# A helical minibinder against GreA

A phenylalanine on a strand of the target, with acidic residues just before it and an arginine just after, is the landmark of this site. The target is transcription elongation factor GreA from Myxococcia, possibly one domain of it. All structures and binding effects described here come from computation, not experiment.

Target sequence: MKHRCKDNREKSTMSKRLTPKGYRLLKAEYENLLHVERPKVVRGITNAAAEGDRSENAEYIYGKKHLREIDKRLQYLAQLLKEVQVICLEHRLQSTVSFGHTVVVKDDQDEFRSFRIVGEGETEFHDRAISERSPVAKALLGKRIGDIVEIVRPKGVWEVEICELLNSVDRDQ

Starting binder: NLERLFEIYHQLFFARVDAHNRFLELMEEEEEREEEEGEDGEAREERQRARRRFREMVRAFFDRYRDVRRRYLESQ

Co-folded model of the target and the binder:
């Protein structure tokens, strides 16, 4: 199923957002679990059940556990992908921090750091990614280049200046 | 062509920040090793000097980048 990319001008609400790369990878995981892994595990359970006492068969017990894990992941992915907005960044220069941007900040020790703001559930697919729901991302979203931002974290307050925004373009494989 | 110059500086600045972040990650790993194996004072001082020099280089490039960005935006 094809998702149309949406303009980054859309305001964040209760909708879940993903990068194009994140959507493709999570959708691929869903399809693989549903059509490949789950049937394989089900067949393994059936074969193990034919070998005797189910309560003491290690293959049967592990198979049932694995099936529950697969079904839990499938339920999560189905809910995530059902109402997700796939956000494509424009290639033009922008000065306001938006979903999908890589944000370069300078902290109070003059150290430069960068973060990419992405969807919950896809952070592992990107370098230096943070979820849009994280304290750092929440403090940065909607701010402009040049703003000094206080980021309240569990470990304390971190003050940074927003130095630049980079449009990270997901590459299509 | 000021637009092309700006685009080049923008890409170079990001690449420099990325390299700096990788350098900081390596420094943190070395600090963890030293806590477990004991410290070499000379090595620690050398790492701190390298960290400061790297930071100064990124800052200097950022200042040049901001000047180019300002000129580009004013030309619009």
């Amino acid at each position: 199923m094809k998702h149309r990319c949406k303009d980054n001008r859309e305001k964040s609400t209760m909708s879940k957002r993903l990068t194009p790369k994140g959507y493709r990878l999570l959708k691929a995981e869903y399809e693989n679990l549903l059509h490949v892994e789950r049937p394989k595990v089900v067949r393994g359970i059936t074969n193990a059940a034919a070998e005797g006492d189910r309560s003491e068969n290690a293959e049967y017990i592990y198979g049932k556990k694995h099936l529950r894990e697969i079904d839990k992941r499938l339920q999560y992915l189905a809910q995530l992908l059902k109402e997700v907005q796939v956000i494509c960044l424009e290639h033009r220069l922008q000065s306001t921090v938006s979903f999908g941007h890589t944000v370069v900040v300078k902290d109070d020790q003059d150290e430069f750091r960068s973060f990419r703001i992405v969807g919950e559930g896809e952070t592992e697919f990107h370098d230096r990614a943070i979820s849009e729901r994280s304290p750092v991302a929440k403090a940065l979203l909607g701010k402009r280049i040049g703003d000094i931002v206080e980021i309240v974290r569990p470990k304390g307050v971190w003050e940074v200046e927003i130095c630049e925004l980079l449009n990270s373009v997901d590459r299509d494989q | 062509n000021l637009e092309r110059l700006f685009e080049i500086y923008h890409q170079l600045f990001f690449a420099r920040v990325d390299a700096h972040n990788r350098f900081l990650e390596l420094m943190e790993e070395e600090e963890e090793r030293e806590e477990e194996e004991g410290e070499d004072g000379e090595a620690r001082e050398e790492r701190q000097r390298a960290r400061r020099r790297f930071r100064e280089m990124v800052r200097a490039f950022f200042d040049r980048y901001r000047d180019v960005r300002r000129r580009y935006l004013e030309s619009q």

The landmark is target F112, and the binder lays two helices across the strands and loops around it. Residues numbered up to 76 belong to the binder, and higher numbers to the target. Each design changes the running best, initially the starting binder, and is compared with it.

## Helix 1 across the strands

The variant with F13→M and L24→Q is predicted to be strongly affinity-lowering. On helix 1, F13 rests against target V104, F112 and E164, while L24 only grazes E111, F112 and R113. The variant cannot be placed reliably on the target. Losing a broad, rigid ring is a plausible cause, but the two changes cannot be separated.

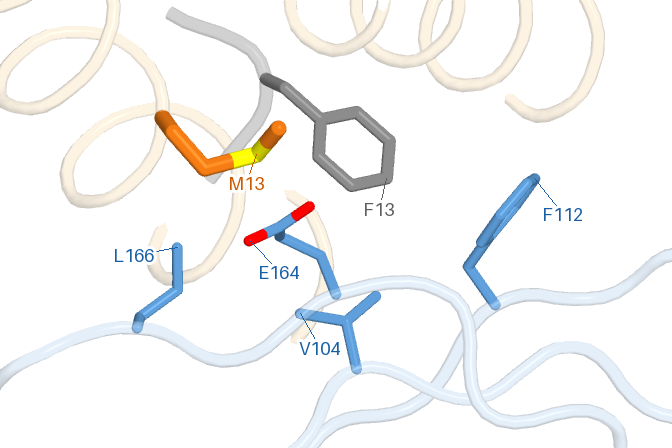
F13→M beside target V104, F112, E164 and L166, with the old side chain gray, the new one orange and target residues blue. The close-ups each come from a single predicted structure, whose polar contacts are dashed; the text goes by what most predictions agree on, which may be fewer bonds.

Following F13→H and N21→L, the modelled complex is much less stable, and its arrangement is uncertain. Histidine puts a smaller, polar ring where F13 meets V104 and F112. Leucine removes the amide of N21, which lies against target R113 and R128 farther along helix 1. Either change could be responsible.

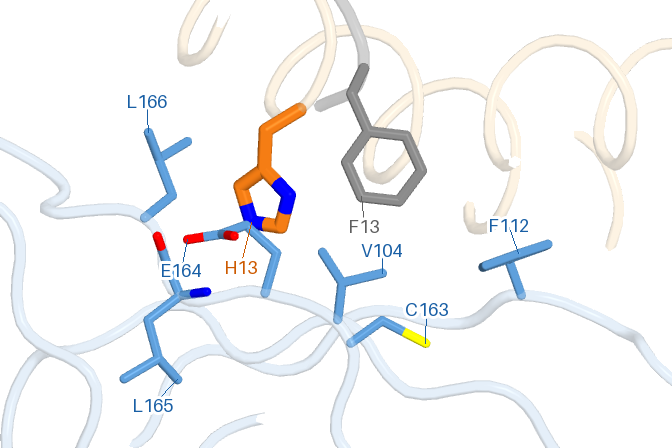
F13→H laid onto the earlier pose, with target V104, F112, E164 and L166.

The variant with V17→T and R59→E is set against the running best, and its predicted binding is inferior. Threonine brings a hydroxyl to the nonpolar contact of V17 with V104 and F112. On helix 2, glutamate replaces an arginine salt-bridged to target D110, inviting repulsion. No dependable bound structure emerges to distinguish these explanations.

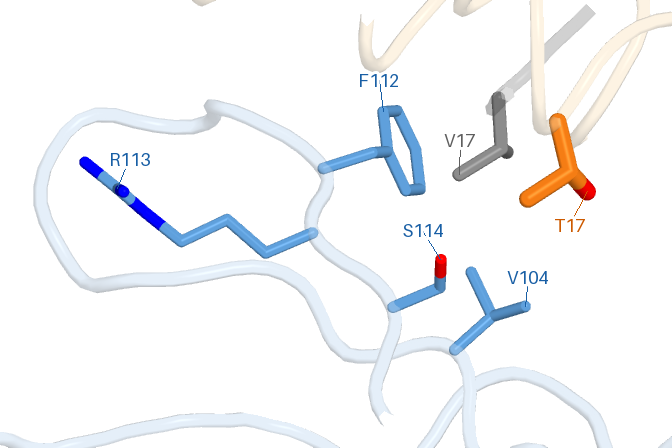
V17→T with target V104, F112, R113 and S114.

For H20→D, the predicted call is worse. H20 leans on target F112, and the variant's placement is unresolved. Aspartate probably covers that ring poorly, and it brings negative charge near E111.

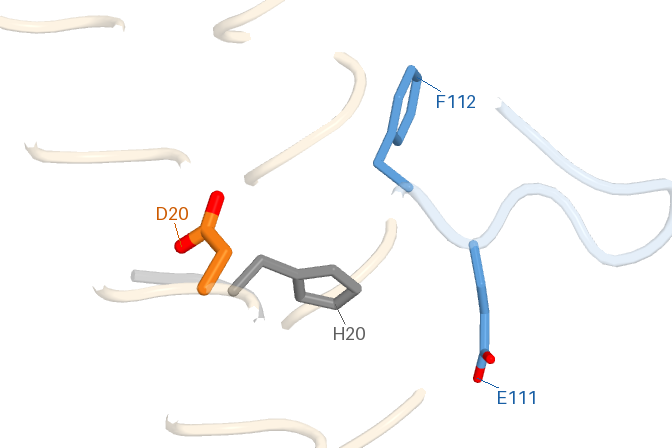
H20→D with target E111 and F112.

Variant N21→D is predicted to be affinity-lowering. An acid might seem suited to the neighboring R113 and R128, yet no clear binding mode results. Aspartate has the shape of asparagine but cannot donate a side-chain hydrogen bond, which may matter more here than charge.

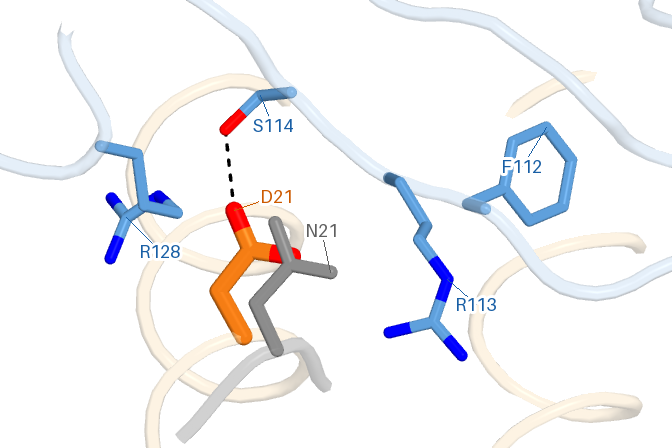
N21→D with target F112, R113, S114 and R128.

Following F14→Y, the modelled complex is about equally stable. F14 touches target T102 and L166, and tyrosine keeps only the L166 contact. The retained ring appears sufficient, and the hydroxyl adds no evident benefit. The starting binder remains the running best.

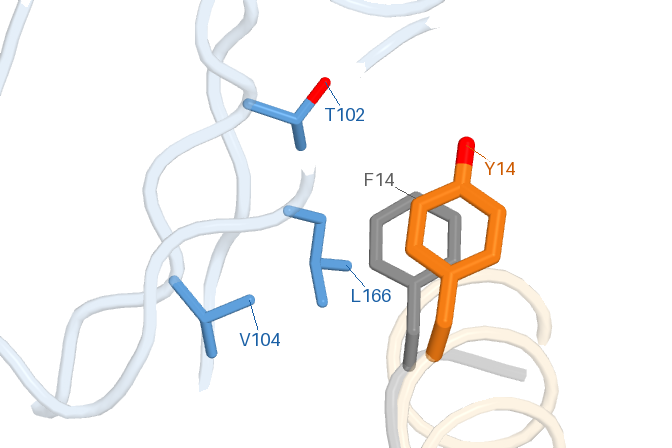
F14→Y with target T102, V104 and L166.

## Helix 2 and the acidic residues

The variant with F6→Y and R55→H is compared with the running best, and its predicted binding is far inferior. F6, early in helix 1, meets target L93. R55, on helix 2, lies along D110 and forms a salt bridge with E111. A shorter, mostly neutral histidine would struggle to keep that bridge, but the variant's position is uncertain and the tyrosine may also contribute.

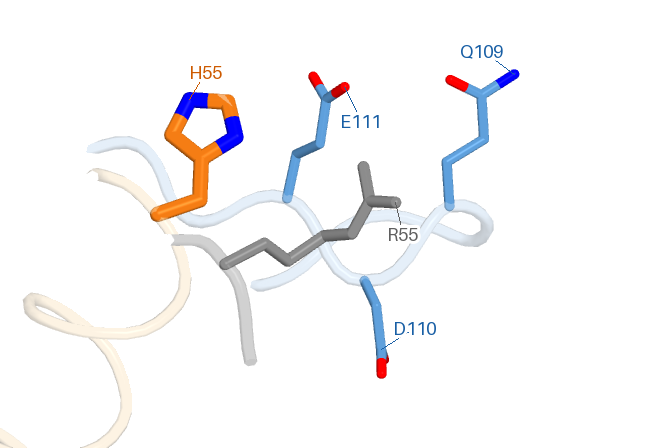
R55→H with target Q109, D110 and E111.

For E25→D with F62→W, the predicted call is better. On helix 1, D25 keeps the salt bridge that E25 makes with target R128. On helix 2, W62 sits against F112 and C163, as F62 does. The larger ring may cover more surface, or the shorter acid may hold its bridge with less flexibility, but the unchanged partners do not settle it. Both changes enter the running best.

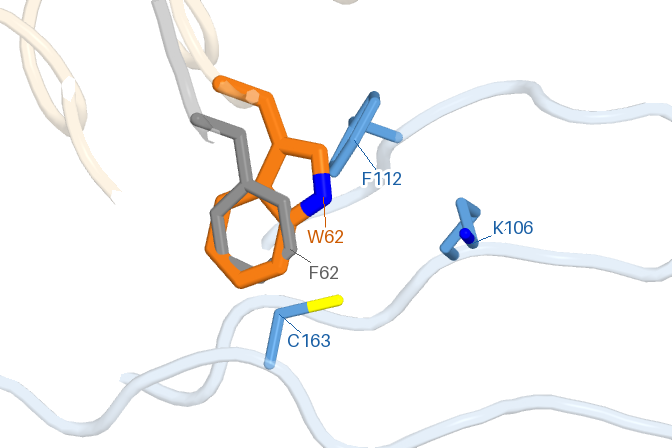
F62→W with target K106, F112 and C163.

Variant R69→V is predicted to be affinity-lowering. R69 reaches from helix 2 to lie against target E164 and form a salt bridge with it. Valine makes no lasting contact, and the distant bridge from binder D18 to R128 also disappears. The position seems to need reach and positive charge.

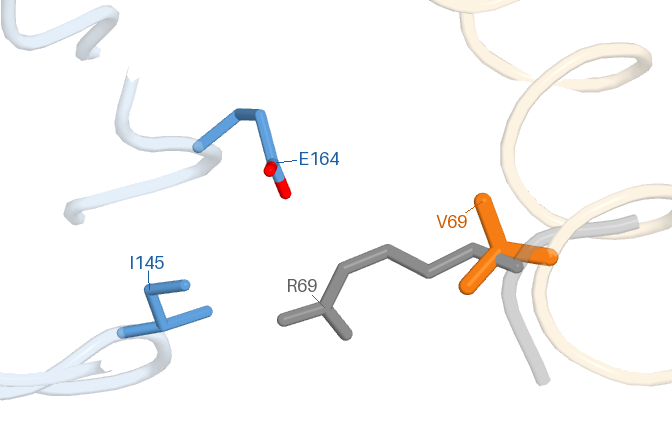
R69→V with target I145 and E164.

Following R59→K, the modelled complex is about as stable as before. The arginine's bridge to D110 gives way to a contact between lysine and F112. Either that contact compensates or the bridge contributes little. The running best keeps R59.

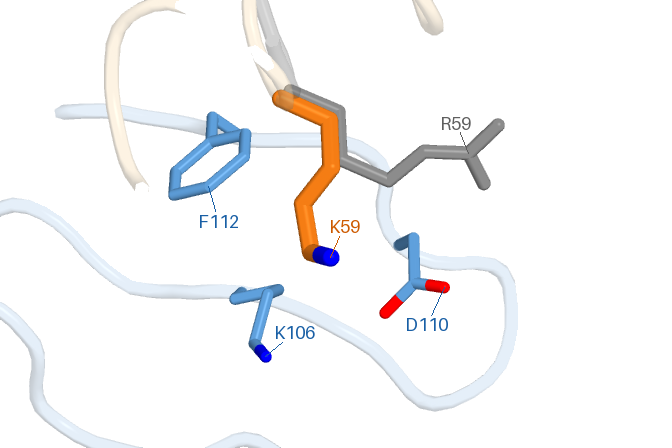
R59→K with target K106, D110 and F112.

## The strand edge and the patch around L166

The variant with N21→L and L24→F is set against the running best, and its predicted binding is far inferior. In the running best, N21 hydrogen-bonds to target S114 and to the backbones of F112 and S114. Leucine still touches R113, S114 and R128 but makes none of those bonds. F24 finds no consistent partner, where L24 brushes E111 and R113. The lost bonds are a likely cause, consistent with N21→D, although leucine is not tested alone.

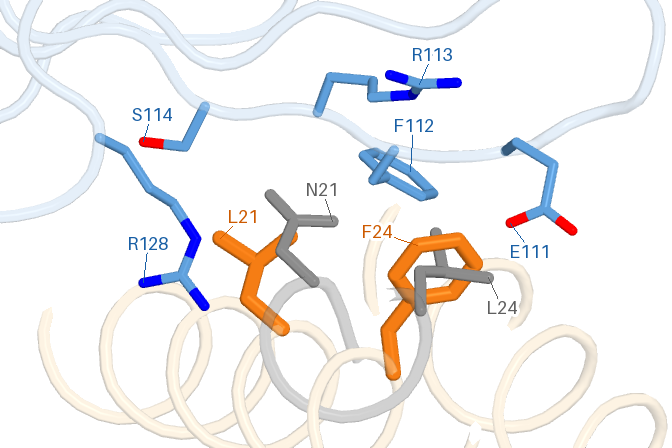
N21→L and L24→F with target E111, F112, R113, S114 and R128.

For F14→M, the predicted call is worse. F14 now spreads over target V104, E164, L165 and L166, whereas methionine reaches only V104 and L166. Since tyrosine is tolerated, a flat aromatic face seems to suit this patch better than a flexible chain.

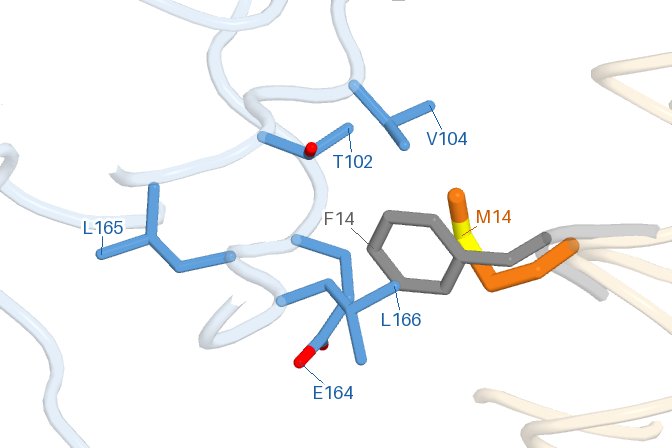
F14→M with target T102, V104, E164, L165 and L166.

Variant R69→I is predicted to be strongly affinity-lowering. Like valine, isoleucine is branched and uncharged, so it cannot replace the bridge to E164. This time the binder has no well-defined placement. The contacts do not explain why the penalty exceeds that of valine.

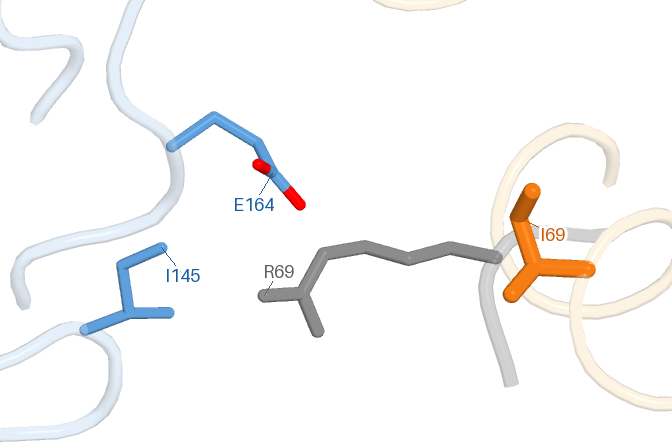
R69→I with target I145 and E164.

Following H10→E and D18→E, both on helix 1, the modelled complex is much less stable. H10 touches target E164 and L166 and hydrogen-bonds to the L165 backbone, but E10 keeps only the L166 contact. E18 loses the salt bridge and backbone hydrogen bond that D18 makes with R128. Repulsion between E10 and E164 could contribute, as could the longer acid at 18.

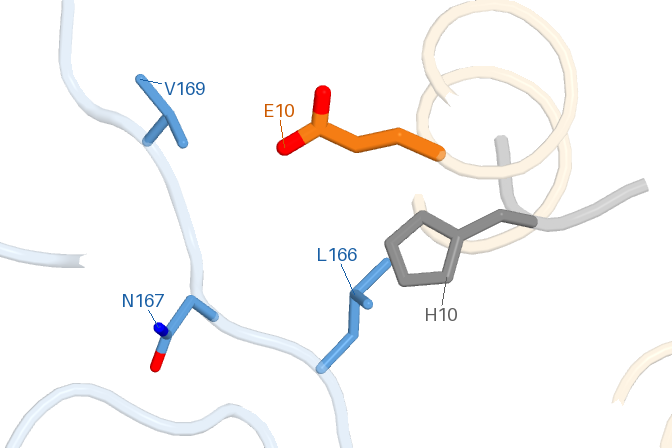
H10→E, with the old binder laid onto the new pose, near target L166, N167 and V169.

## The loops at either end

The Y9→M variant is compared with the running best, and its predicted binding is far superior. Y9, on helix 1, has no persistent partner, whereas methionine settles against target L93. The binder also shifts: F6 gains H91 and R92, and E7 hydrogen-bonds to H91, while F13 leaves F112 and F14 leaves V104 and E164. A slimmer, flexible nonpolar side chain may let this end of the helix engage the loop. M9 joins the running best.

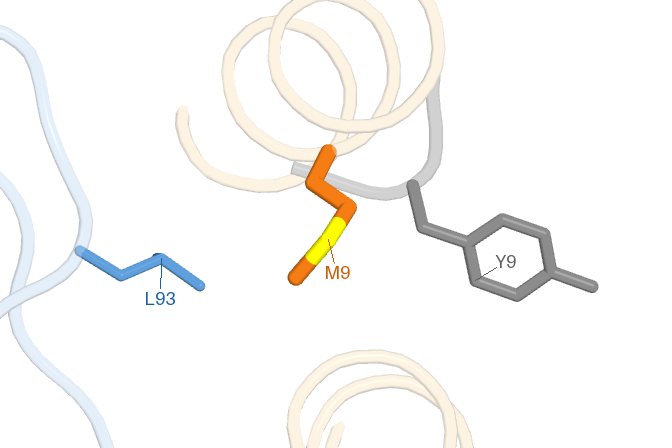
Y9→M, with the old binder laid onto the new pose, beside target L93.

For N21→H, the predicted call is worse. N21 now hydrogen-bonds to target S114 and R128. Histidine touches R113, F115 and R128 and bonds to the S114 backbone, but loses the hydrogen bonding to R128. The binder shifts again, regaining contacts on the strands while F6 and E7 lose their hold on H91 and R92. As with aspartate and leucine, the replacement seems unable to reproduce the bonding of a small neutral amide.

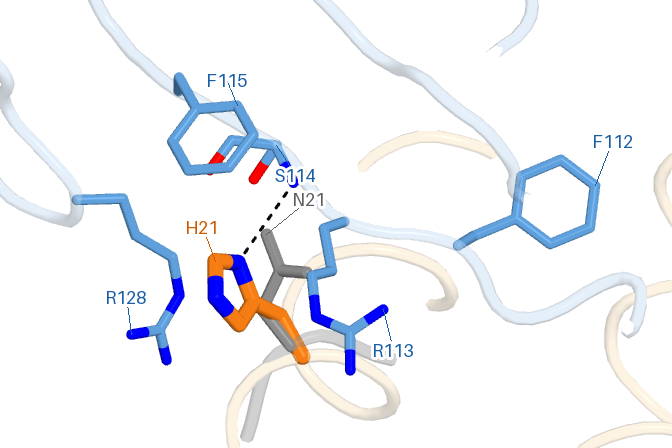
N21→H, with the old binder laid onto the new pose, near target F112, R113, S114, F115 and R128.

## What this target wants from a binder

The overall best design carries Y9→M, E25→D and F62→W. It is predicted to bind far better than the starting binder, and its interface is modelled with confidence.

Final binder: NLERLFEIMHQLFFARVDAHNRFLDLMEEEEEREEEEGEDGEAREERQRARRRFREMVRAFWDRYRDVRRRYLESQ

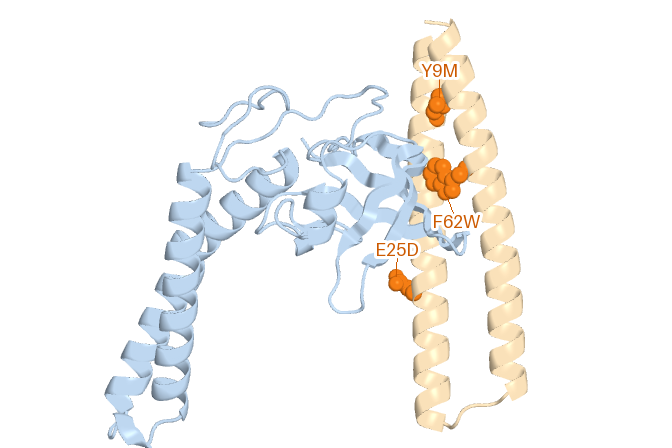
The final complex, with the target pale blue, the binder pale orange and side chains that differ from the start as orange spheres.

The predictions favor nonpolar and aromatic cover across the strands. F13 and F14 share target T102 and L166, while H20, V58 and W62 gather around F112. Position 14 accepts phenylalanine or tyrosine but fares worse with methionine. At the L93 loop, methionine at 9 gives the clearest gain from a single change, with F6, E7 and H10 engaging nearby H91.

Around this core, the predictions favor specific polar partners: asparagine at 21 for S114 and R128, and arginine at 69 for E164. The best design also pairs D25 with R128, R51 and R55 with E111, and R59 with D110, although lysine serves about as well at 59.

They disfavor aspartate at 20 or 21, histidine at 21, and branched nonpolar residues at 69. Evidence for keeping F6, H10, F13, V17, D18, L24 and R55 is less direct, because each is changed only alongside another residue. For the same reason, D25 and W62 are supported only as a pair.